The target was Restriction system protein Mrr-like N-terminal domain-containing protein, from Alphaproteobacteria.

Target sequence: MALRDDLVPIVRDGLKALGGSATIKELAKHIYIHHEKALKASGDDYYIWQYEMRWAAQQLVDRGELTKKPRGTWRLL

Starting nanobody, numbered sequentially along its chain: QVQLQESGGGLVQPGGSLRLSCAASGSVSSIYSMGWYRQPPGKQREWVATITSSGITAYADSVKGRFAISRDNAKNTVYLQMNDLKPEDTAVYYCNAYLRRGDSWGQGTQVTVSS

Computed backbone of the complex, before any changes:
């Protein structure tokens, strides 16, 4: 499984831990603090992990589980 | 289609331990992650722990350091080792499979921590 695939449940669970919504910055900080070792172990994907996080969020949007409104905030539906 | 079978709940004293099991069957290749949620009496279901298909784990703050999630890929089974249990851990515990499309849930198993 690629880093981006792992980030799908990680984003969902990170938002749950933050009360169901967060700014993108708050979520990225949470994910880094809790998953730093796994991110660093992903090889070259480490250098783009925040792009992979955004891809994962889009999967949640496509599933009907996340909204990116209002701008700059991700919220579980 | 993924079916989940939970086991391992029960009554324990504070400070005790339990291990929950959740066996997955069906279309298991579609699973992003498996995990545990719990619903305390009179409260909403809350996330407890997740393990991804590659073995990355995550925990809610309230259980970190006391609970450990693990996976036996050969059996498609996920375990939740619960140590140093507290009365506030009393809840129905649900296994979850997070799929490429949607979720599957187990029926729930009761954990009661009481002196």
């Amino acid at each position: 499984m690629a880093l981006r695939d792992d980030l799908v449940p990680i984003v969902r669970d990170g938002l749950k831990a933050l009360g169901g919504s967060a700014t993108i910055k708050e979520l990225a900080k949470h994910i880094y603090i809790h998953h730093e070792k796994a991110l660093k172990a992903s090889g070259d994907d480490y250098y783009i992990w925040q792009y992979e996080m955004r891809w994962a969020a889009q999967q949640l949007v496509d599933r009907g589980e996340l909204t990116k409104k209002p701008r700059g905030t991700w919220r579980l539906l | 289609q993924v079916q989940l079978q939970e086991s391992g709940g029960g009554l324990v004293q504070p400070g005790g331990s339990l291990r929950l099991s959740c066996a997955a069957s069906g279309s298991v290749s579609s699973i992003y992650s498996m995990g545990w949620y719990r619903q305390p009496p009179g409260k909403q279901r809350e996330w407890v722990a997740t393990i991804t298909s590659s073995g990355i784990t995550a925990y809610a703050d309230s259980v970190k350091g006391r609970f450990a999630i693990s996976r036996d890929n050969a059996k498609n089974t996920v375990y939740l080792q619960m140590n140093d249990l507290k009365p506030e851990d009393t809840a129905v515990y649900y296994c979850n499979a997070y799929l490429r499309r949607g979720d599957s849930w187990g029926q729930g198993t009761q954990v009661t921590v009481s002196s």

All structures and binding effects described here were computed rather than measured, and they could be mistaken.

## Round 1: position 57

Carrying p.Thr57Pro, the modelled complex appeared more stable than that of the starting nanobody. This CDR2 residue only grazed target His35, whether threonine or proline, so the contacts did not explain the gain. Proline restricts the backbone and may have steadied the loop. The variant became the parent, the best design so far and the base for further changes.

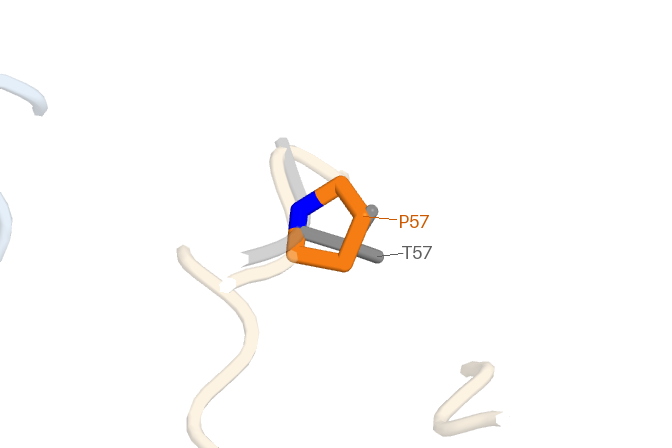
The p.Thr57Pro site, with the old side chain gray and the new one orange; target residues, blue in close-ups, were too distant to be drawn here. The close-ups each come from a single predicted structure, whose polar contacts are dashed; some don't hold up in repeat predictions, and the text doesn't count them.

## Round 2: positions 57 and 102

In the p.Pro57Thr + p.Gly102Arg variant, predicted recognition of the target was poorer than in the parent. In CDR3, Gly102 had made a backbone hydrogen bond to target Arg63, whereas Arg102 hardly met that residue. Placing arginine near arginine may have been costly, but undoing the proline could have explained the loss by itself. Neither change was kept.

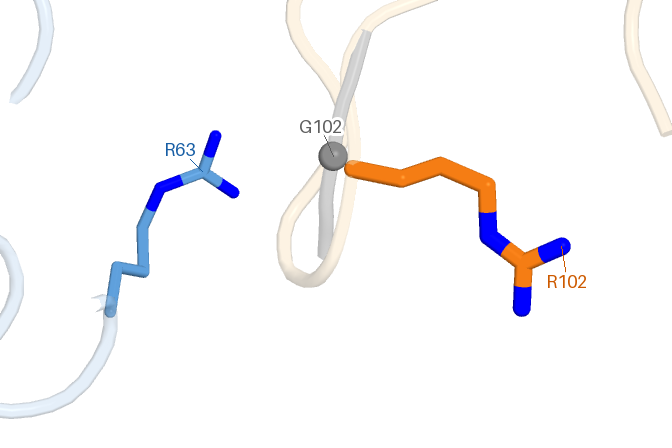
The p.Gly102Arg change beside target Arg63.

## Round 3: position 100

When p.Arg100Asn was put into the binder, predicted affinity fell. Asparagine preserved this CDR3 position's backbone hydrogen bond to target Arg63 but, being neutral, gave up the salt bridge to target Asp5. Binder Ser53 also lost contact with target Met1. New packing of binder Tyr98 against target Val8 and a salt bridge from binder Asp103 to target Arg12 apparently did not compensate, and Arg100 stayed.

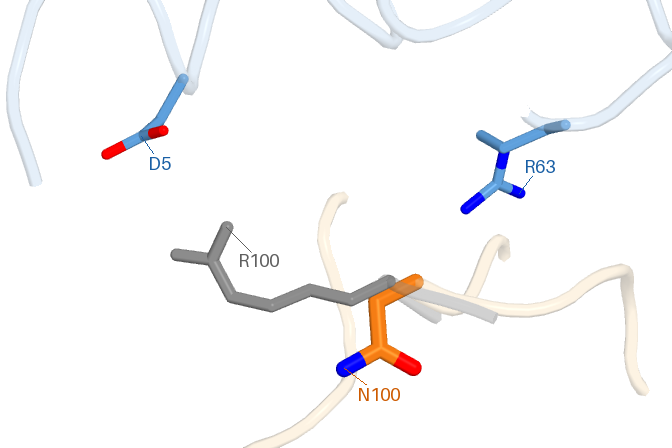
The p.Arg100Asn change with target Asp5 and Arg63.

## Round 4: positions 50 and 53

After p.Thr50Val + p.Ser53Glu, the binder showed a large loss in computed affinity. In the parent's CDR2, Thr50 had packed against and hydrogen-bonded to target Asp13, while Ser53 rested on target Met1. The variant could not be placed reliably, leaving its contacts unknown. Valine resembles threonine in shape but offers no hydroxyl to a carboxylate, a plausible cause that this pair did not isolate. Both changes were dropped.

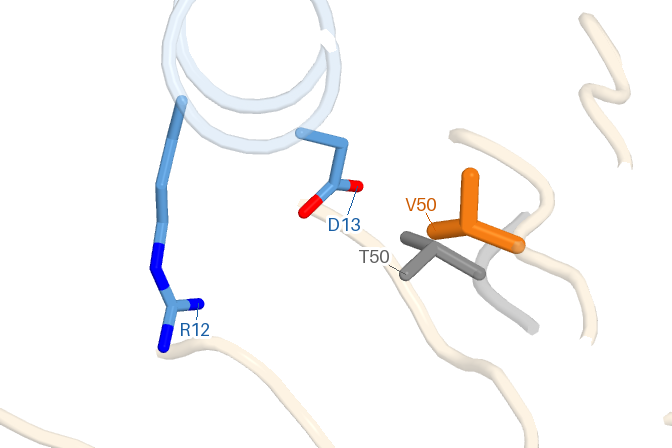
The p.Thr50Val change with target Arg12 and Asp13.

## Round 5: position 53

The predicted effect of p.Ser53Asp on binding was essentially null. Aspartate lay against target Met1 as serine had, and binder framework residue Trp47 gained contact with target Lys16. This tolerance of an acid pointed toward Val50 as the problem in the previous round, although glutamate is longer than aspartate and might behave differently. The parent kept Ser53.

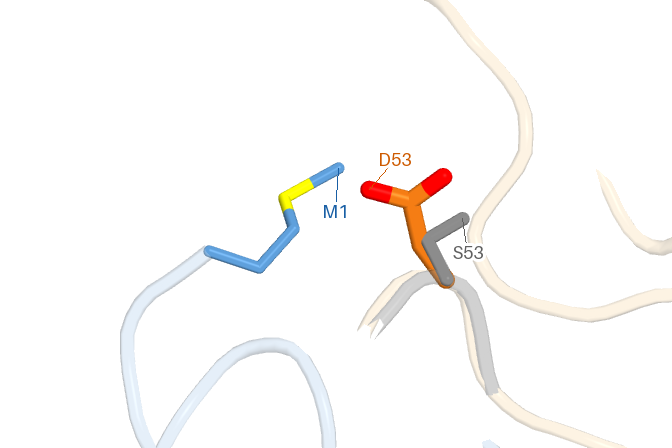
The p.Ser53Asp change beside target Met1.

## Round 6: position 101

The change p.Arg101Trp was a predicted loss for binding. Both side chains at this CDR3 position merely brushed target Arg63, so the contacts offered no clear explanation. A large aromatic ring with little to bury itself against may have suited the loop less than a flexible, charged side chain. Arg101 was retained.

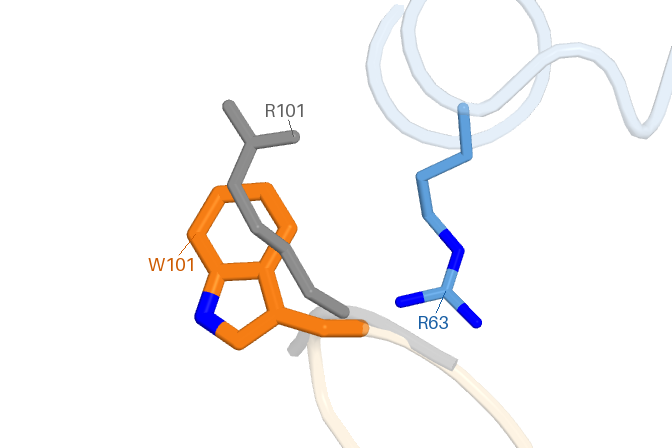
The p.Arg101Trp change beside target Arg63.

## Round 7: positions 54 and 98

Carrying p.Ser54Leu + p.Tyr98Arg, the modelled complex appeared far less stable than the parent's. Ser54 in CDR2 had hydrogen-bonded to target Asp6. Tyr98 in CDR3 had nestled among target Pro9, Arg12, Leu60, Arg63 and Glu65, with hydrogen bonds to Arg63 and Glu65. No dependable binding arrangement emerged for the variant. Leucine lacks serine's hydroxyl, and arginine would bring positive charge near the target's own arginines, so either change could have hurt. Neither was kept.

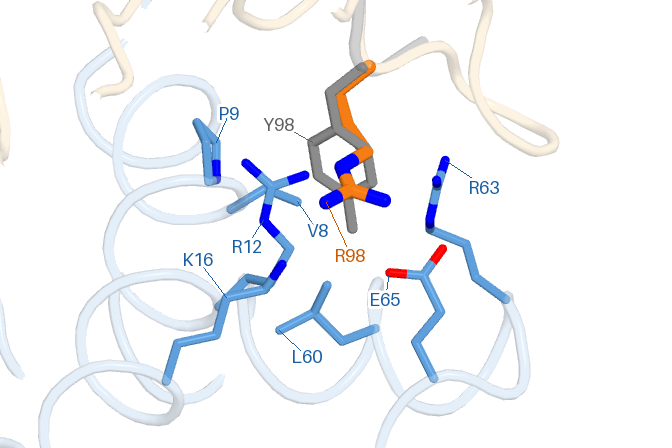
The p.Tyr98Arg change, with the variant laid onto the parent's pose, among target Val8, Pro9, Arg12, Lys16, Leu60, Arg63 and Glu65.

## Round 8: position 98

In the p.Tyr98Asp variant, predicted recognition was far poorer than in the parent. This change alone left the binder without a credible placement on the target. Aspartate is probably too short and polar to replace the ring against target Pro9 and Leu60, and it could be repelled by target Glu65. The site seemed to need aromatic packing more than charge, and Tyr98 stayed.

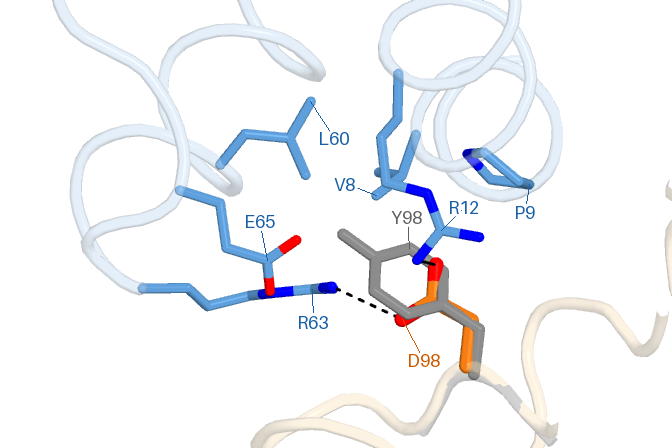
The p.Tyr98Asp change among target Val8, Pro9, Arg12, Leu60, Arg63 and Glu65.

## Round 9: position 100

When p.Arg100Gly went into the binder, computed affinity fell. Glycine lost both the salt bridge to target Asp5 and the backbone hydrogen bond to target Arg63, and only skimmed Arg63 and Glu65. Binder Tyr98 and Leu99 also let go of Arg63, while binder Tyr32 picked it up and Trp47 reached target Ala17. Added flexibility may have unsettled CDR3, but the loss shared with asparagine at this position was the bridge to Asp5. The parent stood.

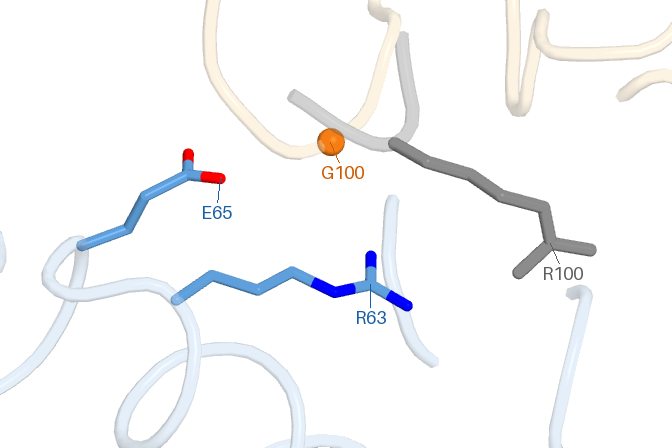
The p.Arg100Gly change, with the parent laid onto the new pose, near target Arg63 and Glu65.

## Round 10: positions 33 and 100

After p.Ser33Arg + p.Arg100Lys, expected affinity was far below the parent's. Ser33 in CDR1 had sat against Pro9 on a target helix, where arginine might not fit. Lysine preserved the charge that binder Arg100 offered target Asp5, but the variant's position was too uncertain to show whether that bridge survived. The effects could not be separated, and both changes were discarded.

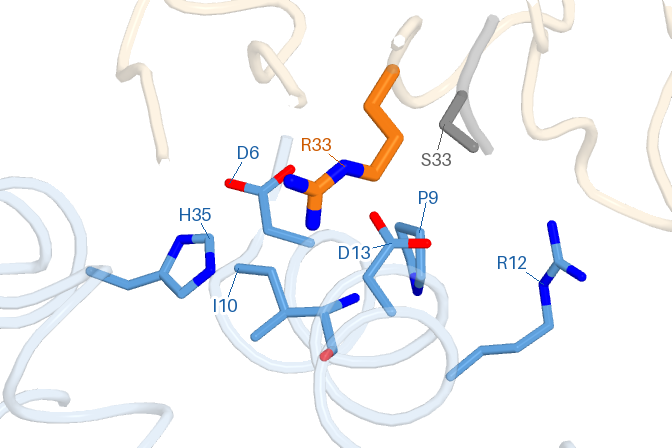
The p.Ser33Arg change with target Asp6, Pro9, Ile10, Arg12, Asp13 and His35.

## Round 11: position 32

The computed effect of p.Tyr32Phe on binding was unfavorable. Either ring at this CDR1 position lay against target Asp5, Val8 and Pro9, so the contacts did not account for the difference. The hydroxyl may have suited the polar surroundings near Asp5, though it made no identified hydrogen bond to the target. Tyr32 was kept.

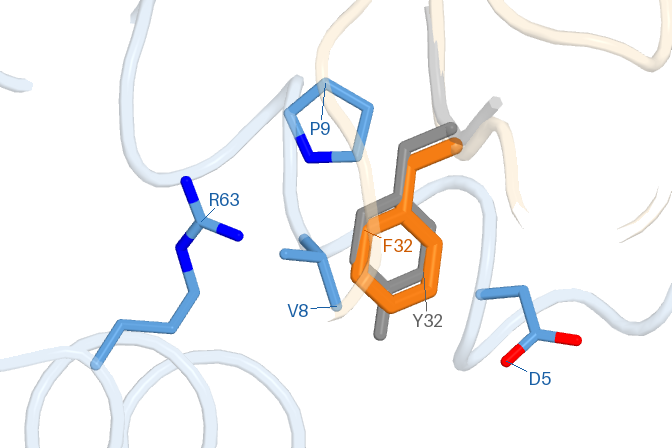
The p.Tyr32Phe change with target Asp5, Val8, Pro9 and Arg63.

## Round 12: positions 33 and 103

The pair p.Ser33Arg + p.Asp103Glu was a large predicted loss for binding. In the parent, Ser33 had touched target Pro9, and Asp103 in CDR3 had sat near the like charge of target Glu65. As with the earlier Arg33 variant, no trustworthy complex emerged. The recurrence suggested crowding at Pro9, although Arg33 was never tested alone. The parent was unchanged.

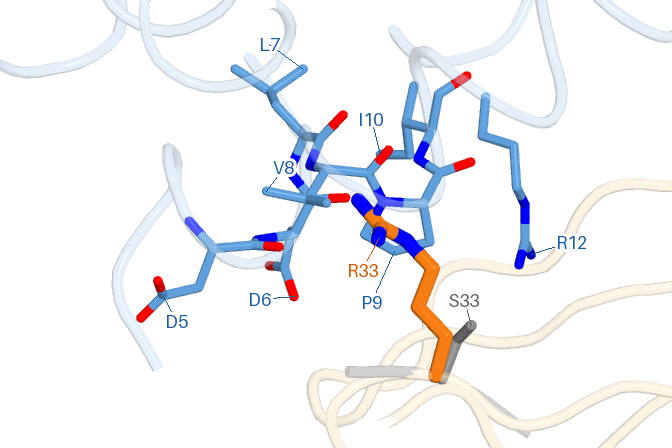
The p.Ser33Arg change, with the variant laid onto the parent's pose, near target Asp5 through Ile10 and Arg12.

## Round 13: positions 31 and 103

Carrying p.Ile31Asp + p.Asp103Glu, the modelled complex appeared far more stable than the parent's. Where binder Asp103 had sat close to the negative target Glu65, Glu103 formed a salt bridge with target Arg12. Its extra methylene probably made it easier to trade repulsion for attraction. Elsewhere, binder Trp47 gained packing against target Lys16, and binder Tyr98 lost contact with target Leu60.

Position 31 in CDR1 had only glancing contact with target Met1 before and after. The contacts therefore favored Glu103 as the explanation, but a contribution from Asp31 could not be excluded. Both changes were carried into the new parent.

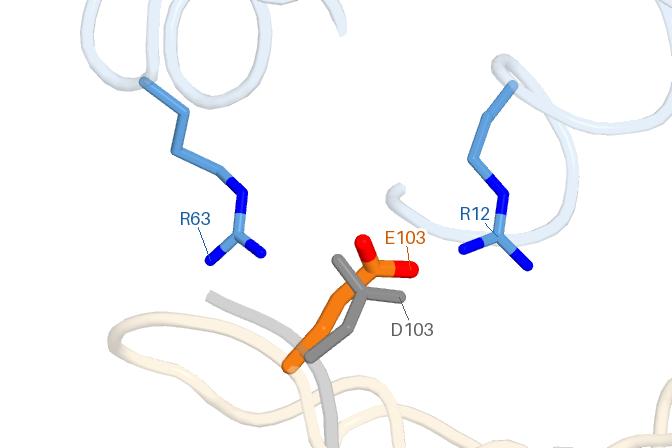
The p.Asp103Glu change with target Arg12 and Arg63.

## Round 14: positions 32 and 52

In the p.Tyr32Gln + p.Thr52Asn variant, predicted recognition was far poorer than in the new parent. Gln32 found no lasting contact where tyrosine had covered target Asp5, Val8 and Pro9. In CDR2, Asn52 still touched target Asp6 but lacked threonine's hydrogen bond to it. The binder shifted: its Ser54 also lost the bond to Asp6, its Trp47 left target Lys16, and its framework Tyr37 switched from Lys16 to target Asp13. Either change could have loosened the hold on this helix, and neither was kept.

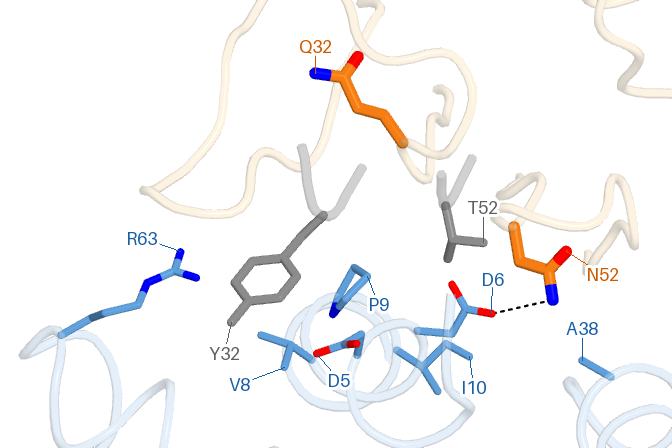
The p.Tyr32Gln + p.Thr52Asn changes with target Asp5, Asp6, Val8, Pro9, Ile10, Ala38 and Arg63.

## Round 15: positions 56 and 98

When p.Ile56Met + p.Tyr98Phe was put into the binder, predicted affinity fell sharply. Met56 in CDR2 kept isoleucine's contacts with target Asp6, Ile10 and Ala38, and added His35. Phe98 lay against target Val8, Pro9, Arg12, Leu60 and Arg63, but the hydrogen bonds to Arg63 and Glu65 were gone. Extra nonpolar contact seemingly could not replace the tyrosine hydroxyl, although the more flexible methionine may have shared the blame. Both changes were dropped.

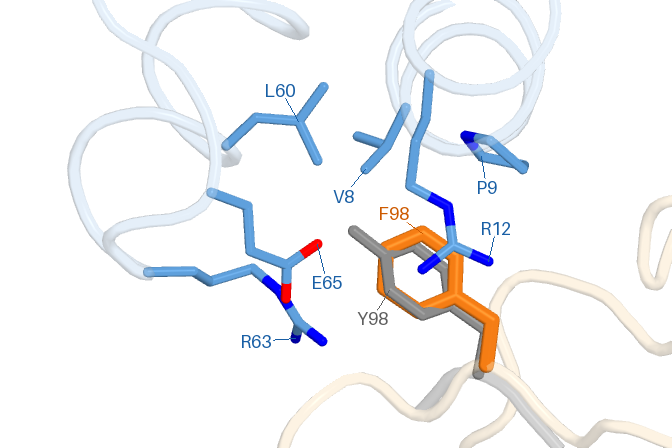
The p.Tyr98Phe change among target Val8, Pro9, Arg12, Leu60, Arg63 and Glu65.

## Round 16: positions 52 and 99

After p.Thr52Tyr + p.Leu99Phe, the binder showed a large loss in predicted affinity. Tyr52 leaned on target Asp6 and Ile10 without threonine's hydrogen bond to Asp6. In CDR3, Phe99 had no stable contact, whereas Leu99 had made a backbone hydrogen bond to target Arg63. The binder moved, taking its Tyr32 off target Val8 and Pro9, redirecting its Tyr37 from target Lys16 to Asp13, and bonding its Asp61 to target His34. Added bulk at either position may have forced the shift. The parent was retained.

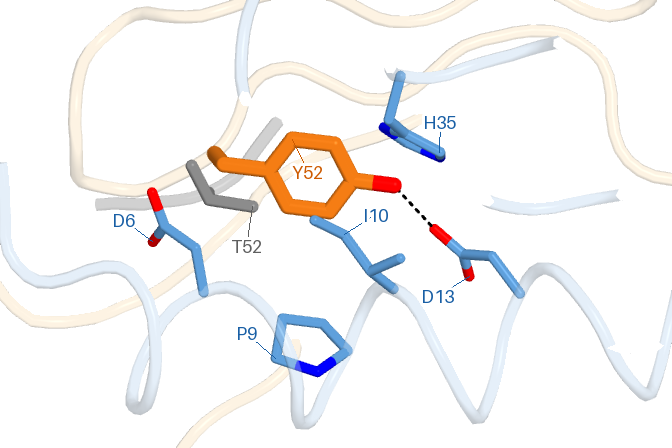
The p.Thr52Tyr change with target Asp6, Pro9, Ile10, Asp13 and His35.

## The resulting design

The best design overall was p.Ile31Asp + p.Thr57Pro + p.Asp103Glu. It was predicted to bind far better than the starting nanobody, and its interface was modelled with confidence.

Final sequence: QVQLQESGGGLVQPGGSLRLSCAASGSVSSDYSMGWYRQPPGKQREWVATITSSGIPAYADSVKGRFAISRDNAKNTVYLQMNDLKPEDTAVYYCNAYLRRGESWGQGTQVTVSS

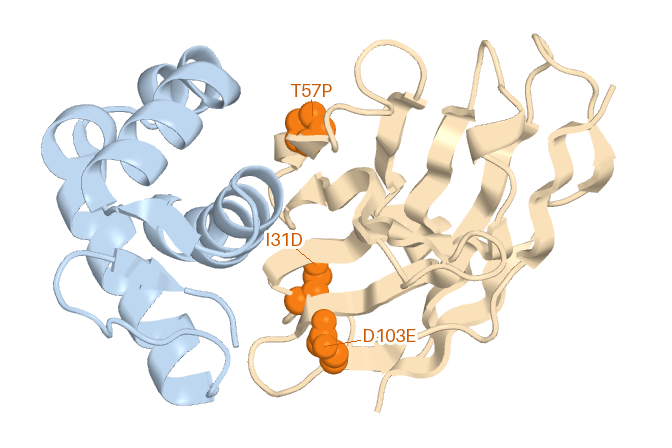
The whole final complex, with the target pale blue, the binder pale orange and the side chains that differ from the start as orange spheres.

## What the target wanted

The predictions favored a binder that followed the target helix from Asp5 to Lys16 while holding Arg63 and Glu65 with CDR3. Binder position 98 called for tyrosine, which combined ring packing with hydrogen bonding, and position 32 also preferred tyrosine. Arginine at binder position 100 complemented target Asp5, glutamate at 103 reached target Arg12, and positions 99, 100 and 102 held target Arg63 through backbone hydrogen bonds.

In CDR2, the favored design met the target's acids with small hydroxyl side chains: Thr50 for Asp13, and Thr52 and Ser54 for Asp6. That reading rested on contacts and paired changes. Binder Ile56 supplied nonpolar packing, and Pro57 helped with almost no target contact.

The predictions argued against removing the charge at binder position 100 or replacing either tyrosine, even with phenylalanine, though Phe98 was tried only in a pair. Less directly, they favored keeping the CDR2 hydroxyls that met Asp6 and Asp13, and avoiding bulk at binder positions 33 and 52, where small side chains lay close against the target helix.